Mutating a nanobody against a Nocardioides Aha1-like domain

The target was the Activator of Hsp90 ATPase homologue 1/2-like C-terminal domain-containing protein from Nocardioides, possibly one domain of it.

Target sequence: MDPHRHVVALDVDAATAFEVFTERISEWWPEAYSPDPDAFDGVRIEPRVGGLVVMTDIHGDELVLGEVTAWDPGTTYAQTWTLTQDPDSPSSLTVRFADTDTGSEVVVEHGGWHEGNVAHRDKFGDWPLILERFAFVSGT

Starting nanobody: EVQLVESGGGLVQAGESLRLSCAASGSIADAKRVGWYRQPPGKQREGVAAISSYEYLLYAESVKGRFAISKANAKNTVYLQMNSLRPEDTAVYYCKVHKENNFYWGQGTQVTVSS

The two are predicted to dock like this:
């Protein structure tokens, strides 16, 4: 099964893009892509391999939506993905960053699809809209 | 190459409105993104509002509900309606267009909001 693959051009460097994607994810993650949009309070990523990706609400409740599998600042971020999926059959998200003449290029791939989770693959058609928010927050 | 010229800035009192215009020298209908950025005194440039190629509207949290971005493709012009202005909105406002593989910026227009 092919991953969802998206390319985003930014006019900031790759190091900045990495920070916005990871450390500042709460600024751009849409509340509509949470269990309760009216209660959504943010997303955080623990900055290390084995770190958790955690969504929080205004009541302090937490939902683990993934685990960090690569943390190479300015170059690669990767995580498992369990939001809307069985925690025992995660998909995967890989994000690669590279400097360009005009800023940076970010490649987002949501893959790791197999018979145990492929039924969820078509739920992730909104990556382009989510990534427009990422680009906007980056200053693009 | 696309040239962008902003207009409509000025000095206003808090609570008043301004409408900024950005005239583009070429078509903006096929732009991947058009938008407004601002640089407050002594601070880095920050995003204010943008329209994506899917016509999705994007706003900074500090301006949601007060500012409205629009465009007129037939006039190659981008607008920013700024209502309920606050002193914190004081900045140089820049128009930005992302077209094909290039980013284009205007020269900026000053907006000053007094209390």
């Amino acid at each position: 099964m092919d991953p969802h693959r998206h390319v985003v051009a930014l006019d900031v460097d790759a190091a900045t893009a990495f920070e916005v994607f990871t450390e500042r994810i709460s600024e751009w993650w849409p509340e509509a892509y949470s269990p309760d949009p009216d209660a959504f309070d943010g997303v955080r990523i623990e900055p290390r391999v084995g770190g958790l990706v955690v969504m929080t609400d205004i009541h302090g409740d937490e939902l683990v939506l993934g685990e960090v599998t690569a943390w190479d600042p300015g170059t690669t971020y990767a995580q498992t993905w369990t939001l809307t999926q069985d925690p025992d059959s995660p998909s995967s998200l890989t994000v690669r960053f590279a400097d360009t003449d005009t800023g940076s290029e970010v490649v987002v791939e949501h893959g790791g699809w197999h018979e145990g989770n492929v039924a969820h693959r078509d739920k992730f058609g909104d990556w382009p809209l989510i990534l427009e928010r990422f680009a906007f927050v980056s200053g693009t | 190459e696309v040239q962008l010229v902003e207009s409509g800035g000025g000095l206003v009192q808090a609570g008043e409105s301004l409408r900024l215009s950005c005239a583009a020298s070429g078509s903006i209908a096929d732009a991947k993104r058009v938008g407004w950025y601002r640089q407050p005194p002594g601070k880095q440039r920050e995003g204010v509002a943008a329209i994506s190629s899917y016509e999705y509207l994007l706003y900074a949290e500090s301006v949601k509900g007060r500012f409205a971005i629009s465009k007129a493709n037939a006039k190659n012009t981008v607008y920013l309606q700024m209502n309920s202005l606050r002193p914190e909105d004081t900045a140089v406002y820049y128009c930005k267009v992302h077209k094909e593989n290039n980013f284009y910026w205007g020269q900026g227009t000053q907006v000053t909001v007094s209390s």

Residues are numbered sequentially along each chain, not by an antibody scheme. All structures and binding effects came from computed models, and none was measured.

The starting nanobody sat against a target helix bearing Glu132, Arg133 and Phe136, the tail residues Gly139 and Thr140, and a patch formed by Leu10, Asp11 and Thr102. At the helix, the binder's Arg33 (CDR1) made a salt bridge with Glu132, while Ala50, Ser52 and Leu58 (CDR2) supplied packing. Framework Tyr37 held the tail, and framework Lys64 lay near the like charge of target Arg133. In CDR3, Lys96 paired with target Asp11 and Phe103 covered the patch.

Each mutant was compared with the parent, meaning the best design up to that point. Mutations always refer to the binder.

1. Following F103I in CDR3, predicted affinity fell sharply relative to the parent. Phe103 had rested on target Leu10, Asp11, Thr102 and Thr140, whereas the mutant could not be placed reliably. A branched side chain may fit this patch less well than a flat ring, although there were no dependable contacts to confirm it.

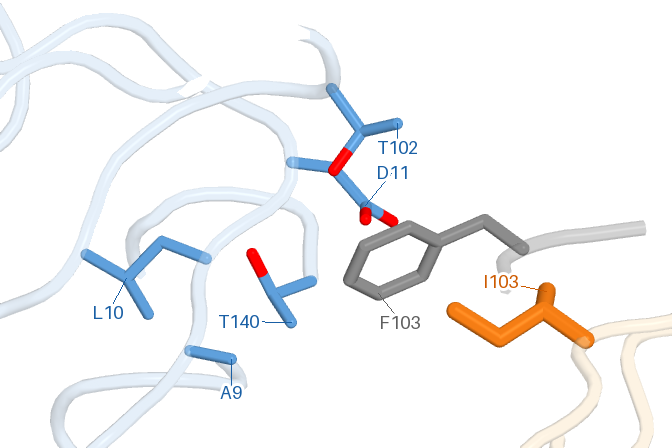
F103I near target Leu10, Asp11, Thr102 and Thr140, with the old side chain gray, the new one orange and target residues blue. Each close-up shows one of several predicted models, with close polar atoms joined by dashes; the description keeps to bonds found in a majority of the models.

2. Carrying F103R, the modeled complex appeared less stable than the parent. Arginine could in principle pair with target Asp11, but it also puts a charge where the ring had met Leu10. No convincing binding mode emerged, so the cause remained uncertain.

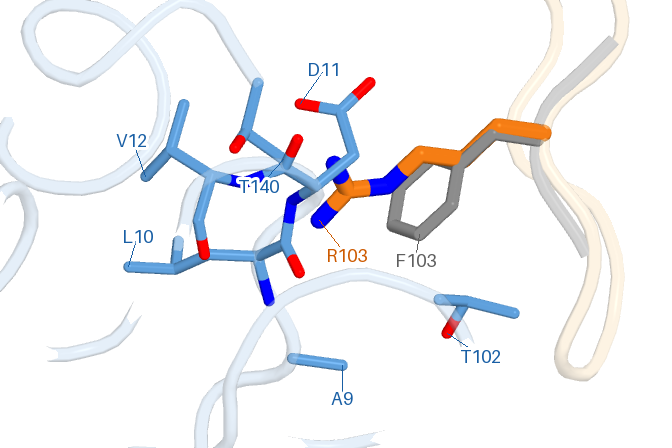
F103R laid onto the parent's pose, near target Leu10, Asp11 and Thr102.

3. The model suggested that F103G left binding about unchanged. Glycine made no lasting contact, and binder Arg33 and Lys96 lost hydrogen bonds to the backbone of target Glu132 and Gly139, respectively. However, framework Arg45 gained a salt bridge with Asp11 and a hydrogen bond to the Gly139 backbone, and Tyr37 packed on Phe136. This rearrangement may have compensated for the missing ring. The parent was retained.

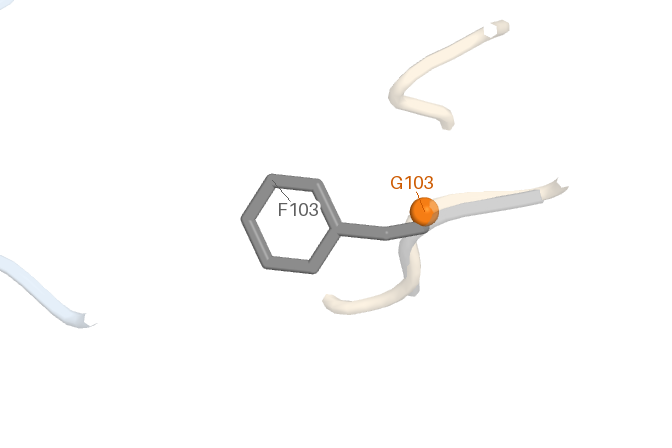
F103G with the old binder laid onto the new pose, and no target residue close enough to draw.

4. Predicted affinity was roughly maintained after Y59A in CDR2. Tyrosine and alanine alike only grazed target Phe136, so the ring probably contributed little there. The mutation was not carried forward.

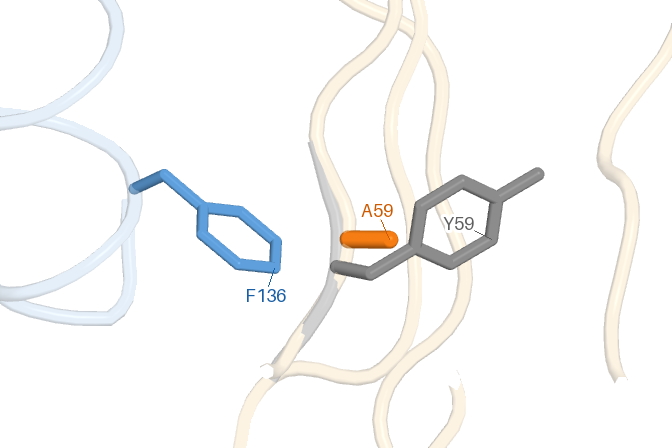
Y59A beside target Phe136.

5. With K96R/F103M, the predicted complex was far less stable than the parent. Lys96 had linked target Asp11 to the tail, pairing with the acid and hydrogen-bonding to the Gly139 backbone, while Phe103 packed alongside. Arginine keeps the charge in a bulkier group, and methionine exchanges a ring for a flexible chain. The mutant found no trustworthy placement, and neither change could be singled out.

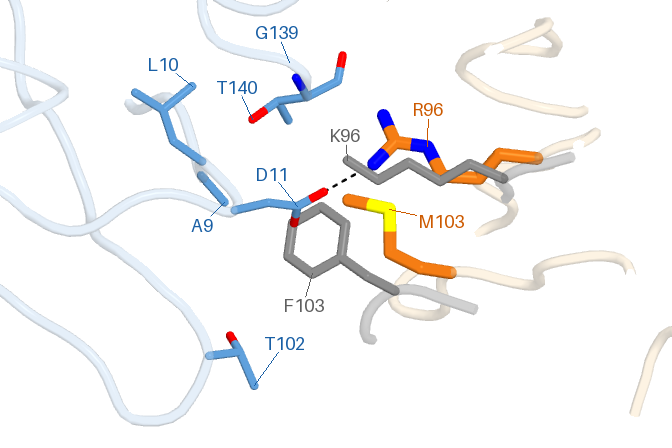
K96R/F103M near target Leu10, Asp11, Gly139 and Thr140.

6. Modeling suggested that R33M/F103W tightened binding greatly. Met33 gave up arginine's salt bridge and hydrogen bonds, and packed on target Glu132 and Phe136. Trp103 lay over Ala9, Leu10 and Asp11, leaving Thr102 and Thr140. Binder Tyr37 gained packing on Phe136 and moved its hydrogen bond from the Thr140 backbone to that of Phe136, while Arg45 bonded to the Thr140 backbone instead. Better nonpolar coverage may have outweighed the lost salt bridge, but the credit belonged to the pair. This mutant became the parent.

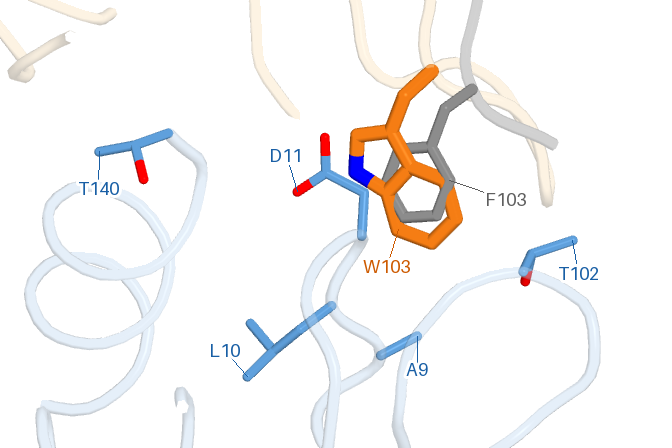
F103W, one mutation of the pair, against target Ala9, Leu10 and Asp11.

7. After Y54F in CDR2, computed affinity dropped steeply. Tyr54 had packed on target Leu129 and Glu132, and phenylalanine did the same while also reaching Pro128. Elsewhere, binder Arg45 lost its hydrogen bond to the Thr140 backbone. These small differences did not readily explain so large an effect from removing a hydroxyl.

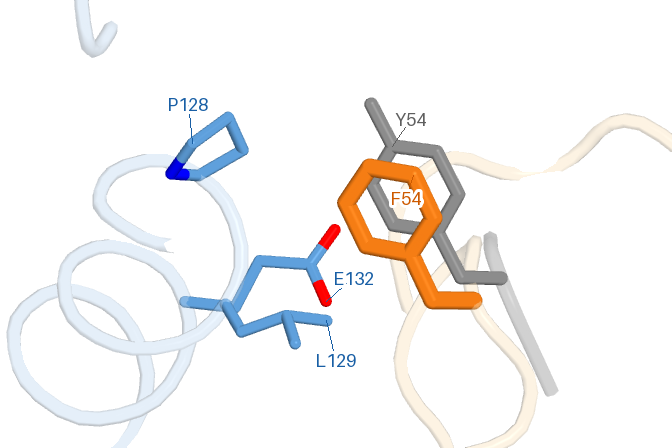
Y54F beside target Pro128, Leu129 and Glu132.

8. Bearing Y56N in CDR2, the complex was predicted to be more stable than the parent. Tyr56 had packed on target Leu129, whereas asparagine only brushed Leu129 and Glu132, and binder Ser53 lost a hydrogen bond to Glu132. A compact amide may suit the neighborhood of this acid, but the contacts did not account for the gain. The mutant became the new parent.

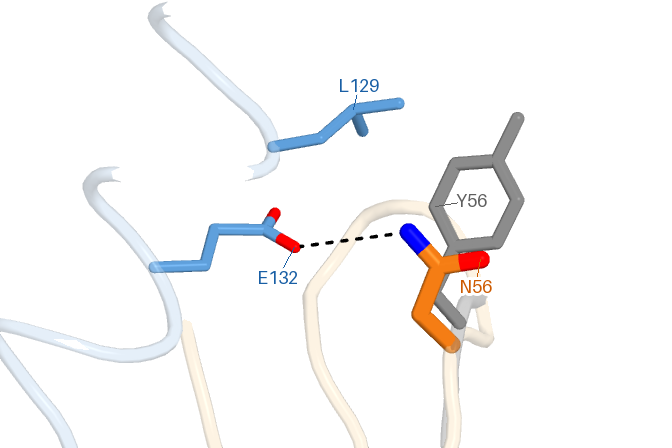
Y56N beside target Leu129 and Glu132.

9. The modeled complex indicated that S52P/L58M loosened binding severely. Ser52 had hydrogen-bonded to target Glu132, and Leu58 had packed on Arg133 and Phe136. The mutant had no well-defined position on the target. Proline removes the hydroxyl and constrains the backbone, a plausible source of trouble, but its effect was not separated from that of methionine.

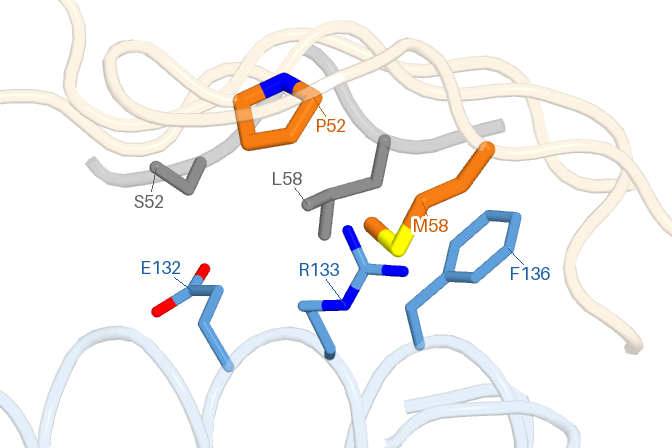
S52P/L58M near target Glu132, Arg133 and Phe136.

10. Predicted affinity increased with L58H. Histidine preserved leucine's packing on target Arg133 and Phe136, and both packed on and hydrogen-bonded to Glu132. Nearby, the backbone of binder Tyr59 gained a hydrogen bond to Arg133, and Asn56 settled against Leu129, although Tyr54 left Glu132. A small polar ring seemed well matched to a helix face mixing charged and aromatic groups. This mutant took over as parent.

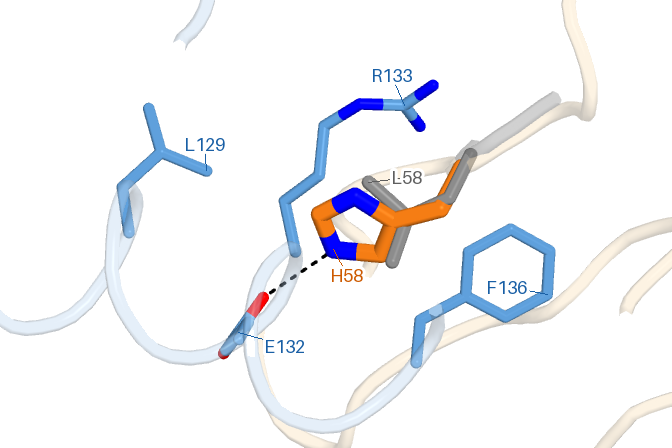
L58H against target Glu132, Arg133 and Phe136.

11. Carrying W103Y, the modeled complex appeared less stable than the parent. Tyrosine hydrogen-bonded to the backbone of target Ala9 and Leu10 and packed on Leu10, Asp11 and Thr102. It lacked tryptophan's packing on Ala9, however, and binder Arg45 lost its bond to the Thr140 backbone. The new hydrogen bonds apparently did not repay these losses.

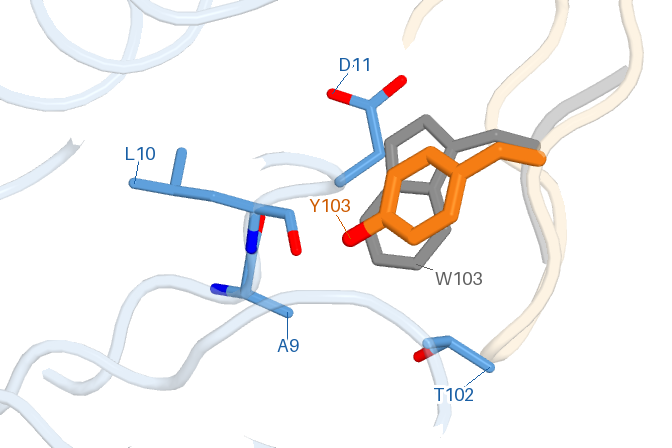
W103Y beside target Ala9, Leu10, Asp11 and Thr102.

12. The model suggested that S52Y weakened binding substantially. Tyrosine still packed on target Glu132 and now reached Phe136, hydrogen-bonding to its backbone, but serine's hydrogen bond to Glu132 was gone. Proline had also lacked the means to make that bond. Position 52 therefore seemed to favor a small donor close to the acid over a longer reach.

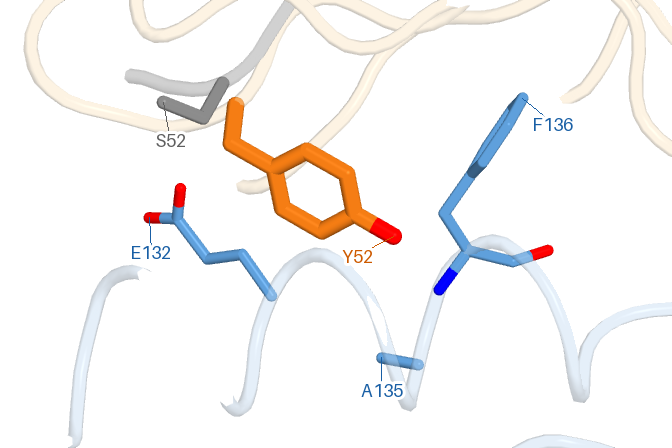
S52Y beside target Glu132, Ala135 and Phe136.

13. Following N101Y/W103L in CDR3, predicted affinity decreased greatly. Asn101 had only skimmed target Thr102, while Trp103 had covered Ala9, Leu10 and Asp11. The mutant could not be positioned with confidence. This echoed the mutants with isoleucine or methionine at 103, though the added bulk at 101 might also have contributed.

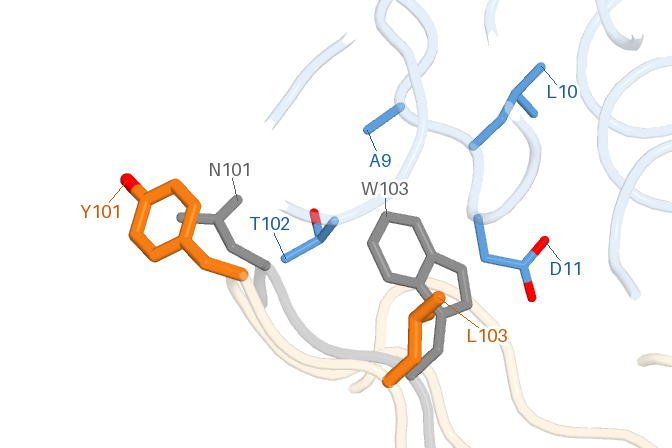
N101Y/W103L near target Ala9, Leu10, Asp11 and Thr102.

14. With H58F/W103F, the computed complex was less stable than the parent. Phe58 kept histidine's packing and added target Leu129, but could not hydrogen-bond to Glu132. Phe103 still covered Ala9, Leu10 and Asp11 and also touched Thr102. Binder Trp105 gained a hydrogen bond to Asp11, while Tyr59 lost its bond to Arg133 and Lys96 its bond to the Gly139 backbone. This mutant alone could not apportion the loss between the mutations.

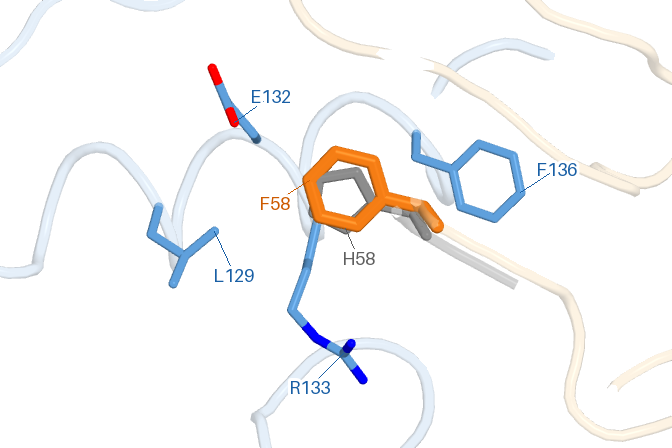
H58F, one mutation of the pair, beside target Leu129, Glu132, Arg133 and Phe136.

15. Modeling indicated that H58F alone loosened binding. The ring again packed on target Leu129, Glu132, Arg133 and Phe136, while the hydrogen bonds from binder His58 to Glu132 and from the Tyr59 backbone to Arg133 disappeared. Histidine's advantage thus probably lay in its polar interactions. H58F could also explain the preceding result, which left the effect of W103F unresolved.

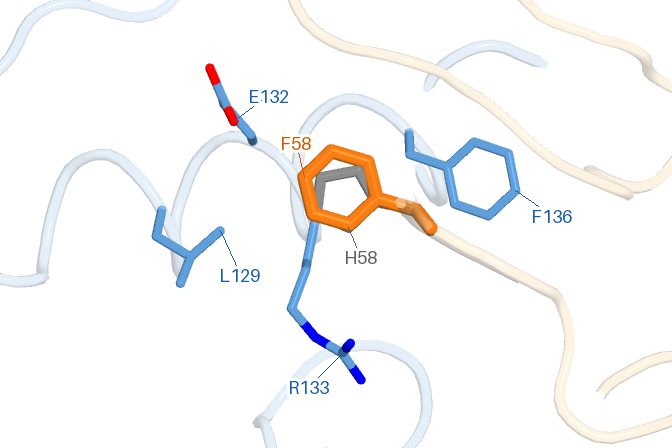
H58F against target Leu129, Glu132, Arg133 and Phe136.

16. Computed affinity fell a long way after H58W. Tryptophan packed on target Arg133, Phe136 and Val137 but lost both the packing and the hydrogen bond at Glu132. Although indole carries a hydrogen-bond donor, the larger ring presumably could not present it to the acid as histidine had.

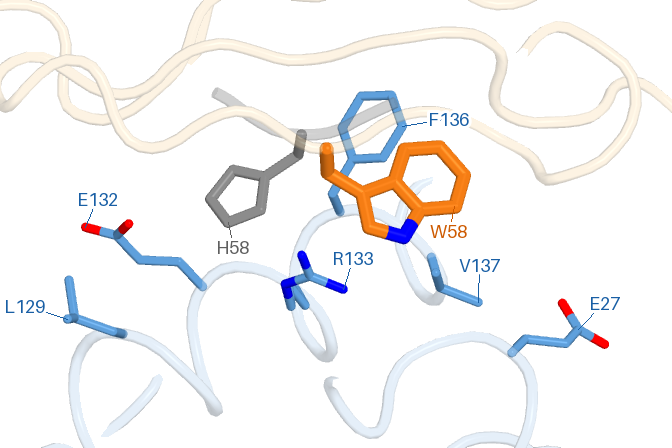
H58W beside target Glu132, Arg133, Phe136 and Val137.

17. Carrying the reversion N56Y, the complex was predicted to be less stable than the parent. In this parent, Asn56 packed on target Leu129 and hydrogen-bonded to Glu132, and tyrosine preserved only the packing. The result agreed with mutant 8, and this time the missing hydrogen bond offered a likely reason.

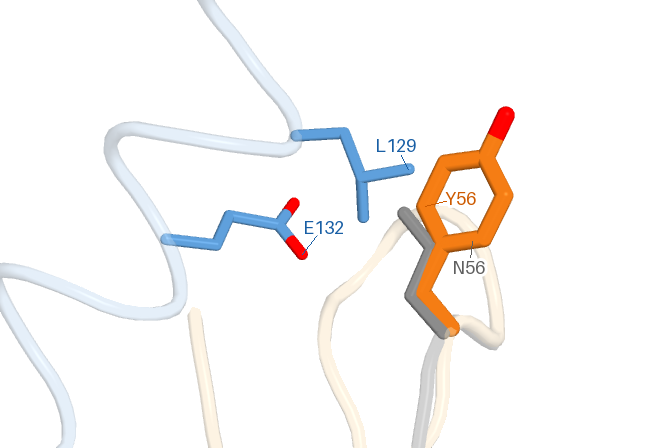
N56Y beside target Leu129 and Glu132.

18. The modeled complex suggested that A50S/N56S loosened binding greatly. Ser50 still packed on target Phe136, but brought a hydroxyl to a nonpolar contact. Ser56 scarcely reached Leu129 or Glu132 and lacked asparagine's hydrogen bond. Binder Met33 also lost its packing on Glu132, and Tyr37 its packing on Phe136. Either mutation, or both, could have been responsible.

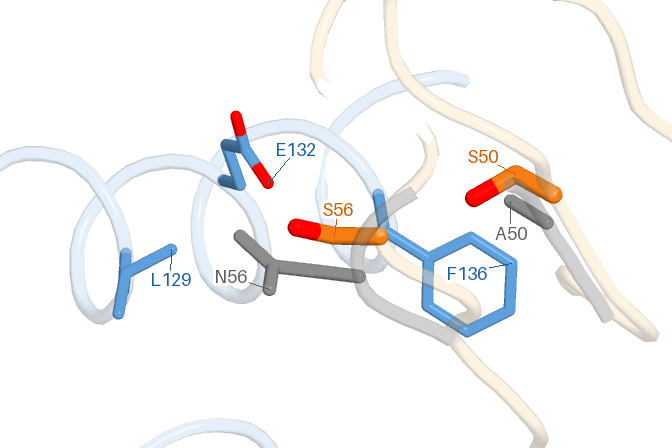
A50S/N56S near target Leu129, Glu132 and Phe136.

The best design overall was mutant 10, carrying R33M/Y56N/L58H/F103W. Its interface was modeled with confidence, and it was predicted to bind far better than the starting nanobody.

Final nanobody: EVQLVESGGGLVQAGESLRLSCAASGSIADAKMVGWYRQPPGKQREGVAAISSYENLHYAESVKGRFAISKANAKNTVYLQMNSLRPEDTAVYYCKVHKENNWYWGQGTQVTVSS

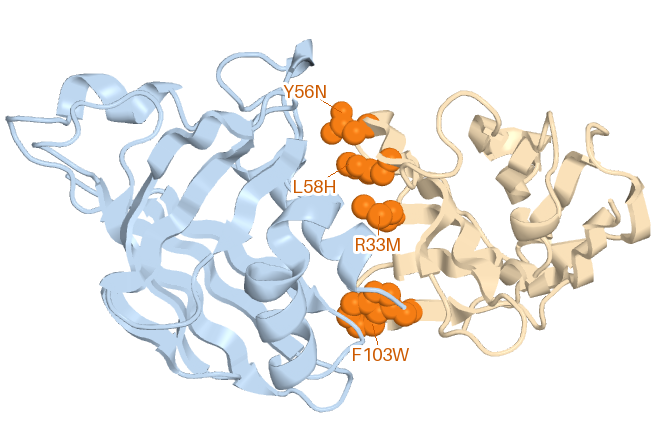
The whole final complex, with the target pale blue, the binder pale orange and side chains that differ from the start as orange spheres.

On the target helix, the predictions favored compact hydrogen-bonding side chains around Glu132, supplied by binder Ser52, Asn56 and His58. Target Phe136 was covered by Met33, Tyr37, Ala50 and His58, suggesting a preference for uncharged packing, although Met33 and Ala50 were never assessed in isolation. Position 59 met Arg133 through its backbone, and its ring had been dispensable in the starting design.

At the target strand, the predictions favored tryptophan at binder position 103, spread over Ala9, Leu10 and Asp11. It outperformed tyrosine, but its advantage over phenylalanine was not isolated, and glycine was tolerated in the starting design with rearranged contacts. Beside it, binder Lys96 supplied a positive charge for Asp11 and joined framework Tyr37, Arg45 and Trp105 in holding the target's tail.

The predictions argued against tyrosine at 52 or 56, phenylalanine or tryptophan at 58, removal of the Tyr54 hydroxyl, and isoleucine or arginine at 103. Proline at 52 and leucine or methionine at 103 were suspect, but appeared only in double mutants. Along the helix, extra packing was not predicted to repay the loss of a hydrogen bond to target Glu132.